# Shaping a minibinder against a Streptacidiphilus UTRA domain protein

The target is a UTRA domain-containing protein from Streptacidiphilus, possibly a single domain of it, and the binder is a 94-residue minibinder.

Target sequence: MLIVRATTDITDRLRIEPGEAVVLRRMLRYMDGEPWSVEESHYPVGLAASTALMAPDPVVGGDEVALADAGHVETGCVDELCARMPNPEEAQWFQAGPGVPLLVQLRTGYTESGPVRVTETRYSADRNRLIYSLGSLSGLDGSLASLGGIGNLGAPAEI

Starting binder: LRVPVEIELEYPDGDKVRIELDLDFGEDKLKMRVRILFNGEERTIDLEIDADDEAEAEVRWDGPILAFILRNSKGKSESATYDLDTGTLTKSSN

Computed backbone of the complex, before any changes:
Amino acid sequence: MLIVRATTDITDRLRIEPGEAVVLRRMLRYMDGEPWSVEESHYPVGLAASTALMAPDPVVGGDEVALADAGHVETGCVDELCARMPNPEEAQWFQAGPGVPLLVQLRTGYTESGPVRVTETRYSADRNRLIYSLGSLSGLDGSLASLGGIGNLGAPAEI
Amino acid sequence: LRVPVEIELEYPDGDKVRIELDLDFGEDKLKMRVRILFNGEERTIDLEIDADDEAEAEVRWDGPILAFILRNSKGKSESATYDLDTGTLTKSSN
């Protein structure tokens, strides 16, 4: 767990003052010992104060449980997707070949009261796809549920 | 910009560790005061580093070790570790 001054990209999406501090919770994920994703979640300090989000250890049941316990139940999100080339540090960590871009998902989570977190997730494009299922999908009778990771809309499916 | 932070951890046997941080994001310095309350004892740790807009504070838990780290964009760091089992406090910088 880190405490940082947020960039304009984060403060604009959280609707907080430029240069305000946020709690940054970073997760590095590996698949079979290989680098898979970097997830960075940003919380306004005022919202995260006196919650499990301030602790350096993982939240039991995930960060959404800590939000819900504090009365912040997310009702929707906005995803912004882009591709970009990795910087030297990212290229080294992901161990991706030359010319392999990152897939970057920037998710703003909302309650009825407004935005509560911004999560940037970086994936190596040679290993990942993001799957979105929108609306009512007739004939899907649990078929997407068998793909693993489908419960995380806009997240890569694990096989 | 002053940022107060309160952290509570559960240690084995239901013991609680309370950590109070006071972060000061100044123009030239990032300062952190840490108060650790454990087993009826209080420890205070003060850290500071020359800072810019990219300076950061980290709290790490690798039980029984608490780590408090300040970093800047120039690769400098100031840190302290506190071992909850031994009560040993160690400071370091690079």

The site on the target comprises a strand from Met1 to Arg5, a hydrophobic patch around Ala21, Val45 and Met54, and a loop from Ala55 to Asp57. From here on, target residues are labelled as such, and all others belong to the binder.

The binder's fifth strand pairs with the target strand through backbone hydrogen bonds from Ala57 to target Ile3 and from Val59 to target Met1. Its first strand covers the patch and loop, while Leu23 and Phe25 of the second rest on target Ile3. All structures and outcomes here come from computation, not from experiment.

## The paired strands and their surroundings

Round 1 combines Ala57Met with Arg71Tyr, and predicted affinity increases. Met57 keeps the backbone bond to target Ile3 and adds side-chain packing against it, while Tyr71, on the sixth strand, gives up a glancing contact with target Leu2. Extra hydrophobic burial may explain the gain, though the two changes cannot be separated. Both enter the running best.

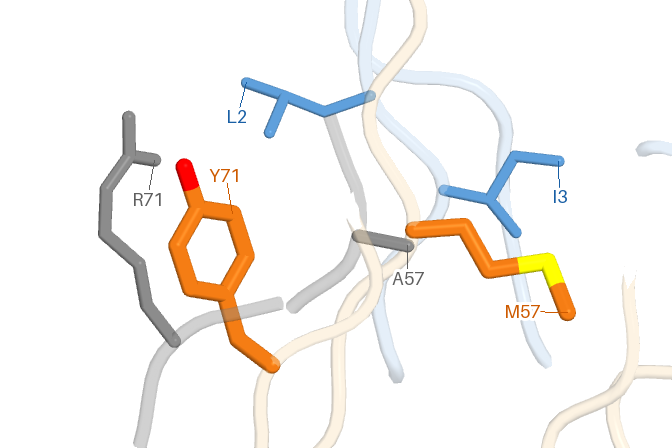
Ala57Met and Arg71Tyr beside target Leu2 and Ile3, with old side chains gray, new ones orange and target residues blue. Dashes in these pictures mark polar contacts in a single prediction; the text counts only contacts that most of the models share.

Round 2 tries Leu9Asn, Glu27Phe and Glu56Trp, which the calculation strongly disfavors. In the running best, Leu9 lies against target Pro56 and Asp57, Glu56 meets target Val4, and loop residue Glu27 grazes target Arg5. The variant cannot be placed reliably, so lost leucine packing and crowding by tryptophan are only guesses.

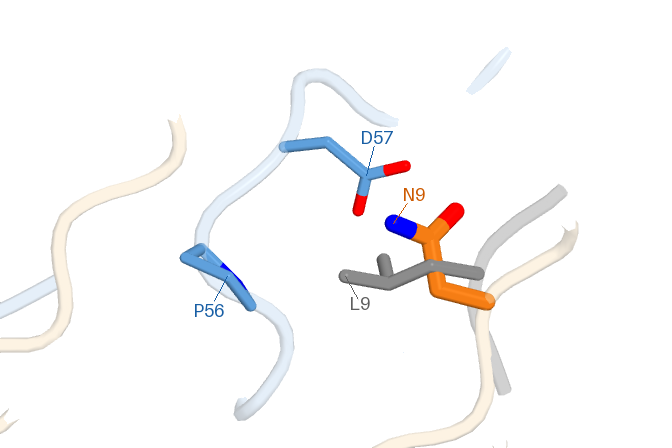
Leu9Asn near target Pro56 and Asp57, with the variant overlaid on the earlier pose.

With Glu8Met and Glu56Gln, round 3 comes out far behind in the prediction. Gln56 still touches target Val4, and Met8 brushes target Asp57 where glutamate had no steady partner. The first strand's contacts shift, however: Val3 and Val5 pick up target Met54 and Ala55, Ile7 loses them, and Leu9 leaves target Pro56. Either change could be responsible.

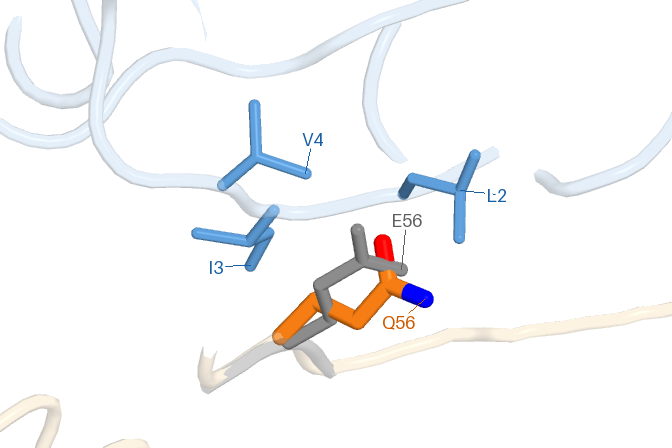
Glu56Gln beside target Leu2, Ile3 and Val4.

## Around target Ile3 and Arg5

Round 4 pairs Phe25Trp with Glu56Gln and is expected to give a much weaker binder. Trp25 retains the phenylalanine's contacts with target Ile3, Val4, Arg5 and Ala21 and gains a backbone hydrogen bond to target Arg5, while Asp52 loses one. Gln56 stays on target Val4. Suspicion falls on Glu56Gln, shared with round 3, although the contacts do not show why its charge should matter.

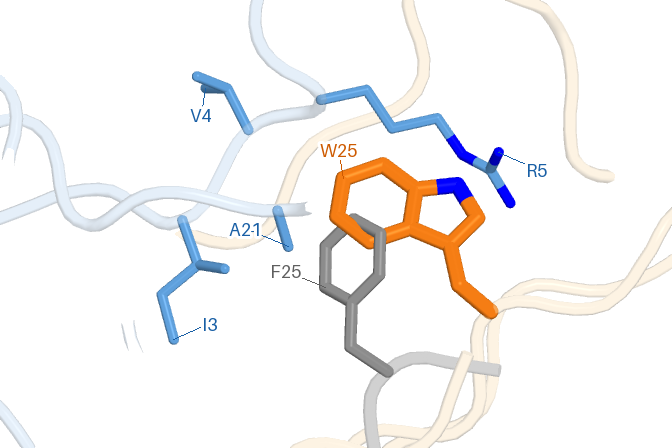
Phe25Trp against target Ile3, Val4, Arg5 and Ala21.

In round 5, Phe25Trp and Met57Ala leave predicted affinity about the same, so the running best stands. Position 25 loses target Ala21, and position 57 keeps only its backbone bond to target Ile3. Val3 now reaches target Ala21, and Val5 and Leu23 reach target Ile3, which may compensate.

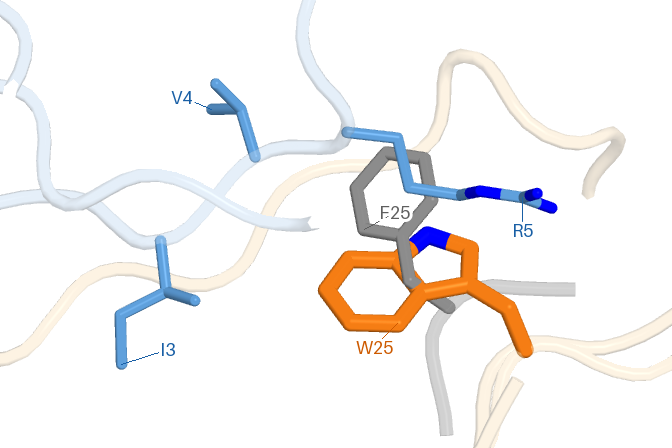
Phe25Trp by target Ile3, Val4 and Arg5, with the old binder overlaid on the new pose.

Phe25Tyr and Ala55Val, in round 6, are predicted to be very damaging, and no trustworthy complex emerges. Loop residue Ala55 ordinarily skims target Ile3, Val4 and Arg5, the stretch that Phe25 covers. A hydroxyl that is costly to bury or a branched side chain in a tight loop could disturb this corner.

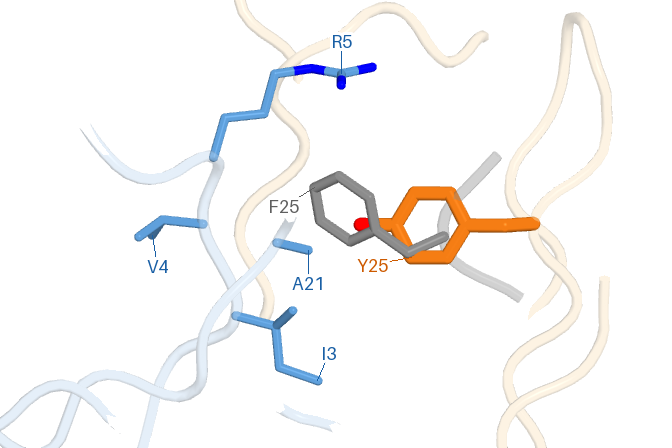
Phe25Tyr superposed on the earlier pose, with target Ile3, Val4, Arg5 and Ala21.

Round 7 makes Met57Ala and Val59Ile, and predicted affinity decreases. Both backbone bonds survive, and Ile59 meets target Met1 and Pro56 just as valine does. Position 57 stops packing against target Ile3 and the first strand sheds contacts, losses that a new salt bridge from Asp53 to target Arg5 apparently does not offset.

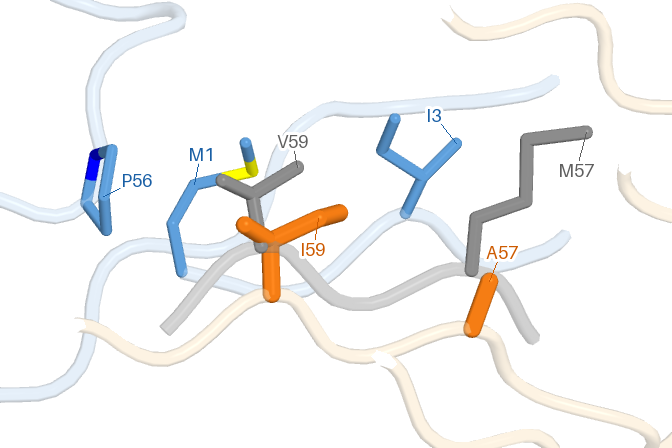
Val59Ile and Met57Ala with target Met1, Ile3 and Pro56.

Round 8 brings together Glu8Met, Phe25Trp and Met57Ala, which come out about level in the prediction and are not kept. Positions 25 and 57 behave as in round 5, and Met8 only grazes target Ala55. Since Glu8Met alone distinguishes those two variants, it appears to be tolerated, which further implicates Glu56Gln in round 3.

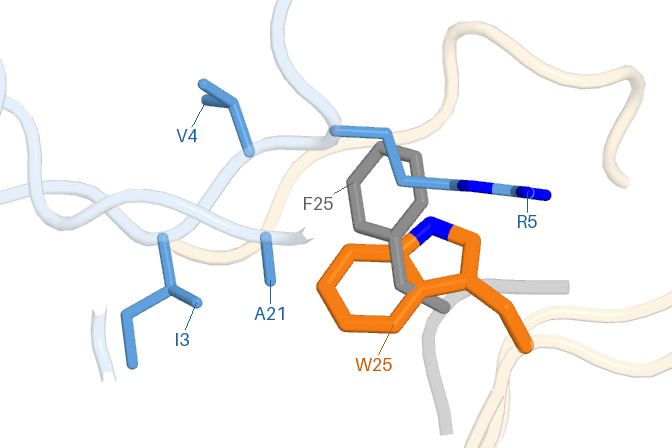
Phe25Trp with target Ile3, Val4, Arg5 and Ala21, the old binder superposed on the new pose.

For Phe25Arg with Glu56Asp, round 9, predicted affinity falls sharply. The binding geometry is uncertain, but arginine would replace an aromatic cover for target Ile3 and Val4 with a positive charge near target Arg5. Aspartate keeps the charge at position 56 but may be too short to lie against target Val4.

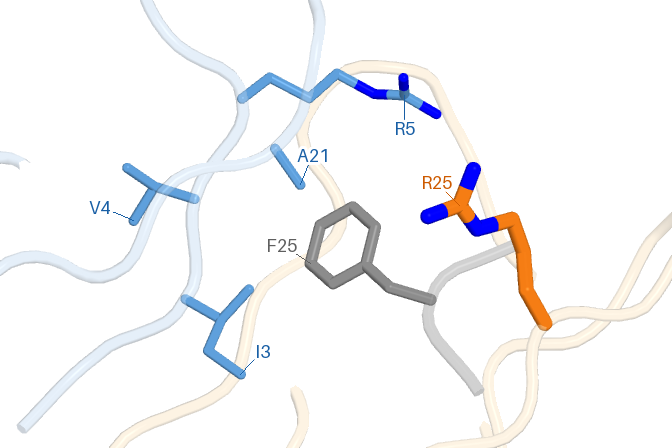
Phe25Arg overlaid on the earlier pose, beside target Ile3, Val4, Arg5 and Ala21.

## The target loop and the neighboring strand

Round 10 introduces Glu8Met, Met57Ala and Trp61Arg, and the calculation favors the set. On the fifth strand, Arg61 preserves the tryptophan's packing against target Pro56 and adds a salt bridge to target Asp57. Met8 has no steady contact, and Ala57 keeps just its backbone bond. The arginine is the likeliest contributor, its aliphatic stem suiting proline and its charged tip aspartate, but it is not tested alone. All three changes are carried forward.

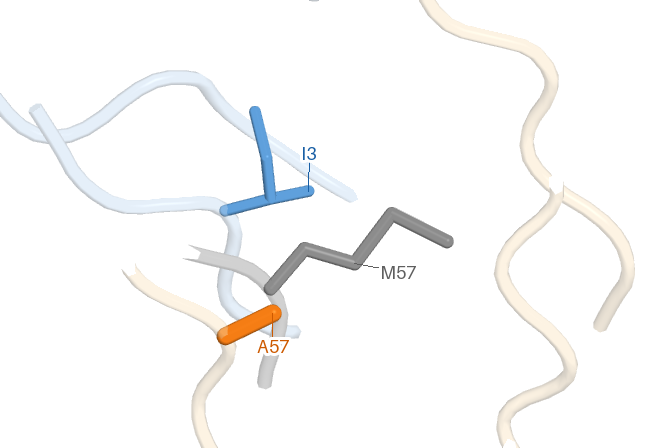
Met57Ala next to target Ile3.

Adding Glu20Pro and Phe25Trp in round 11 puts the design ahead in the prediction. Position 20, on the second strand, has no steady target contact before or after, and Trp25 covers target Ile3, Val4 and Arg5 as phenylalanine does. The gain in contacts lies elsewhere: Met8 now forms a backbone hydrogen bond with target Met54 and nestles against target Met54 and Ala55, while Leu1 and Ile7 lose some packing. The pair may resettle the first strand indirectly, and both join the running best.

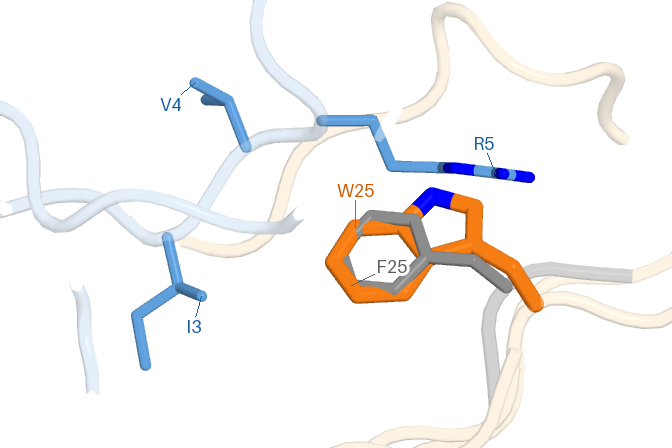
Phe25Trp over target Ile3, Val4 and Arg5.

## The hydrophobic patch and the fifth strand

Round 12, Val3Trp with Glu58Ser, is heavily disfavored by the calculation and yields no dependable pose. Val3 fits against target Ala21 and Val45, where an indole is probably too large. Serine would also lack the reach that lets Glu58 lie along target Leu2.

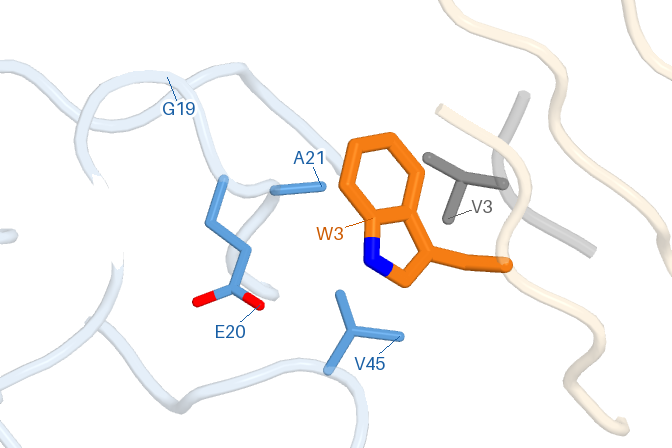
Val3Trp near target Gly19, Glu20, Ala21 and Val45.

Ala57His and Arg61Lys follow in round 13, and a far weaker binder is expected. With no convincing complex to inspect, the cause stays open. Histidine may disturb the backbone pairing with target Ile3, or lysine, despite its charge, may not reproduce arginine's hold on target Pro56 and Asp57.

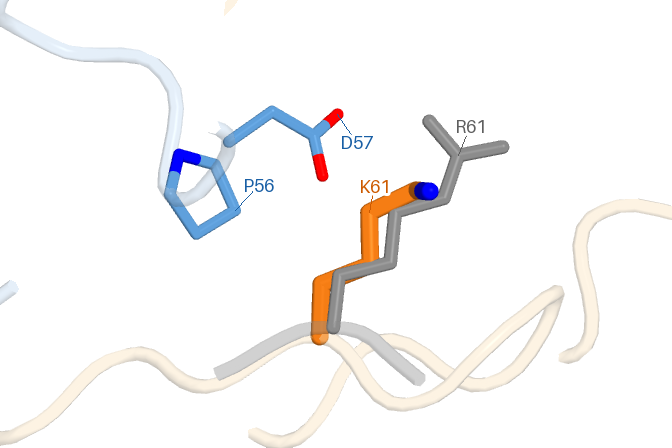
Arg61Lys beside target Pro56 and Asp57.

Round 14 tests Leu9Lys and Val59Gln, and predicted affinity drops steeply. Lys9 loses the leucine's contact with target Pro56. Gln59 keeps the backbone bond and touches target Met1 as well as target Pro56. Both changes replace hydrophobic side chains around that proline with polar ones, plausibly a poor match for its nonpolar ring.

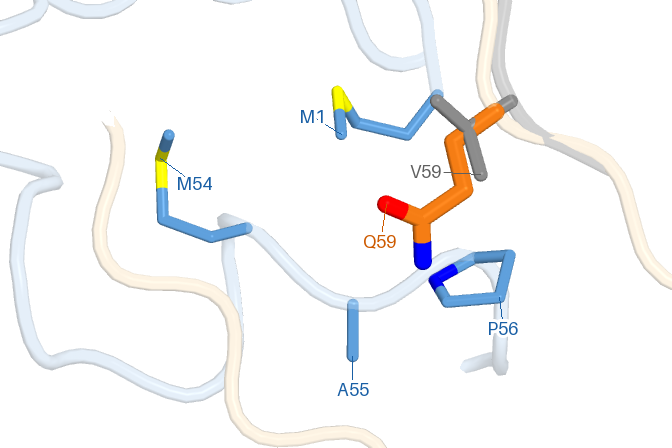
Val59Gln among target Met1, Met54, Ala55 and Pro56.

In round 15, Glu58Gln and Arg61Ser come out far behind in the prediction, with no reliable placement of the binder. Serine cannot form the salt bridge to target Asp57 and offers target Pro56 little surface. Glutamine could in principle still reach target Leu2, though its share in the loss is unknown.

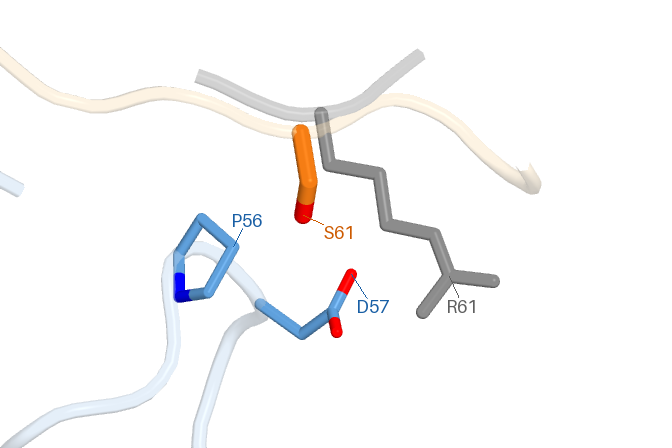
Arg61Ser overlaid on the earlier pose, with target Pro56 and Asp57.

Round 16 applies Trp25Phe and Ala57Gly, and the calculation disfavors them. Phe25 contacts the same target residues, and Gly57 retains the backbone bond, but Val5 slips off target Ile3. A smaller ring or a more flexible strand could account for the decline.

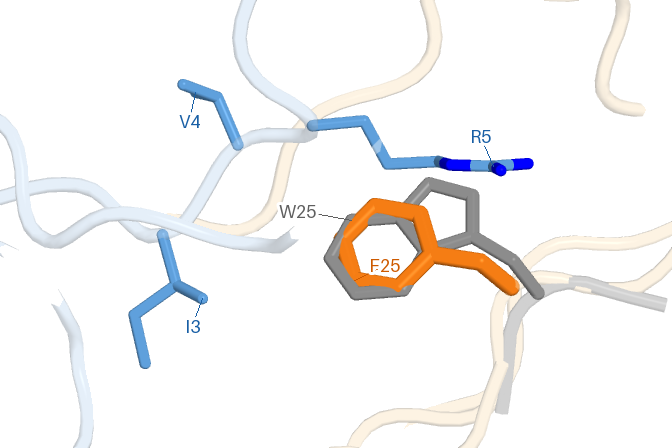
Trp25Phe against target Ile3, Val4 and Arg5.

Ala57Tyr with Glu58Leu, round 17, is predicted to be severely damaging. The original residues pair with target Ile3 and lean on target Leu2, respectively. A rigid ring might obstruct the strand pairing, but the modelled complex is too uncertain to confirm this.

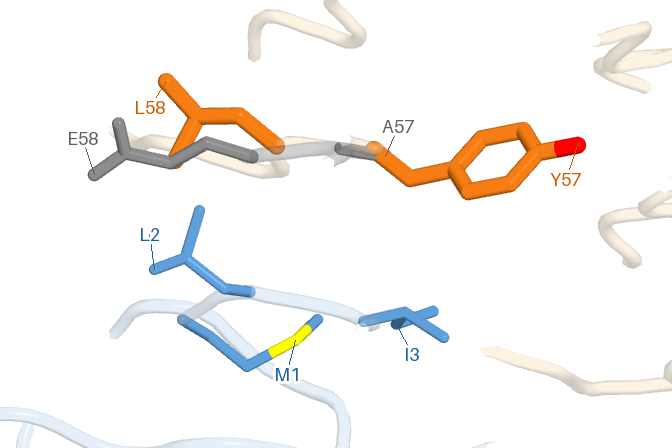
Ala57Tyr and Glu58Leu alongside target Met1, Leu2 and Ile3.

## The whole interface

The best design is that of round 11, expected to be a much stronger binder than the start. It carries Glu8Met, Glu20Pro, Phe25Trp, Trp61Arg and Arg71Tyr, with position 57 back at alanine.

Final binder: LRVPVEIMLEYPDGDKVRIPLDLDWGEDKLKMRVRILFNGEERTIDLEIDADDEAEAEVRRDGPILAFILYNSKGKSESATYDLDTGTLTKSSN

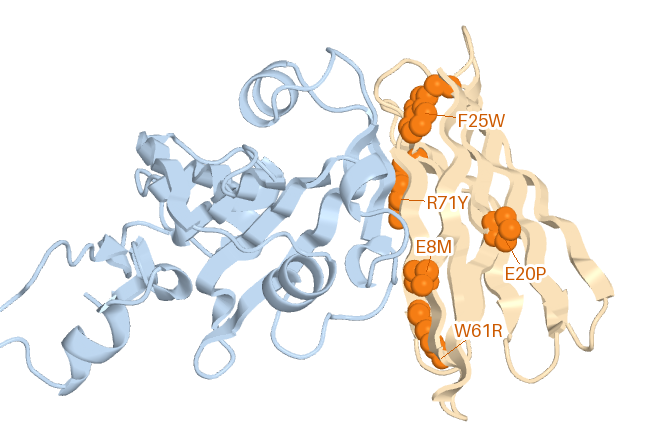
The final complex, with the target pale blue, the binder pale orange and side chains that differ from the start as orange spheres.

The predictions favor a binder that pairs its backbone with target Met1 and Ile3 through positions 59 and 57, with valine at 59 and alanine or methionine at 57. Around that pairing they favor hydrophobic cover: Val3, Val5 and Met8 on the patch, Leu9 on target Pro56, Leu23 on target Ile3, and tryptophan or phenylalanine at 25 over target Ile3 to Arg5. The preferred charged residues are Arg61, spanning target Pro56 and Asp57, and glutamates at 56 and 58 along target Leu2 and Val4.

They argue against replacing Glu56, and against bulk at 3, polar residues at 9 or 59, tyrosine or arginine at 25, rings or glycine at 57, and lysine or serine at 61. Each of these was tried alongside another change, so the individual warnings remain inferences.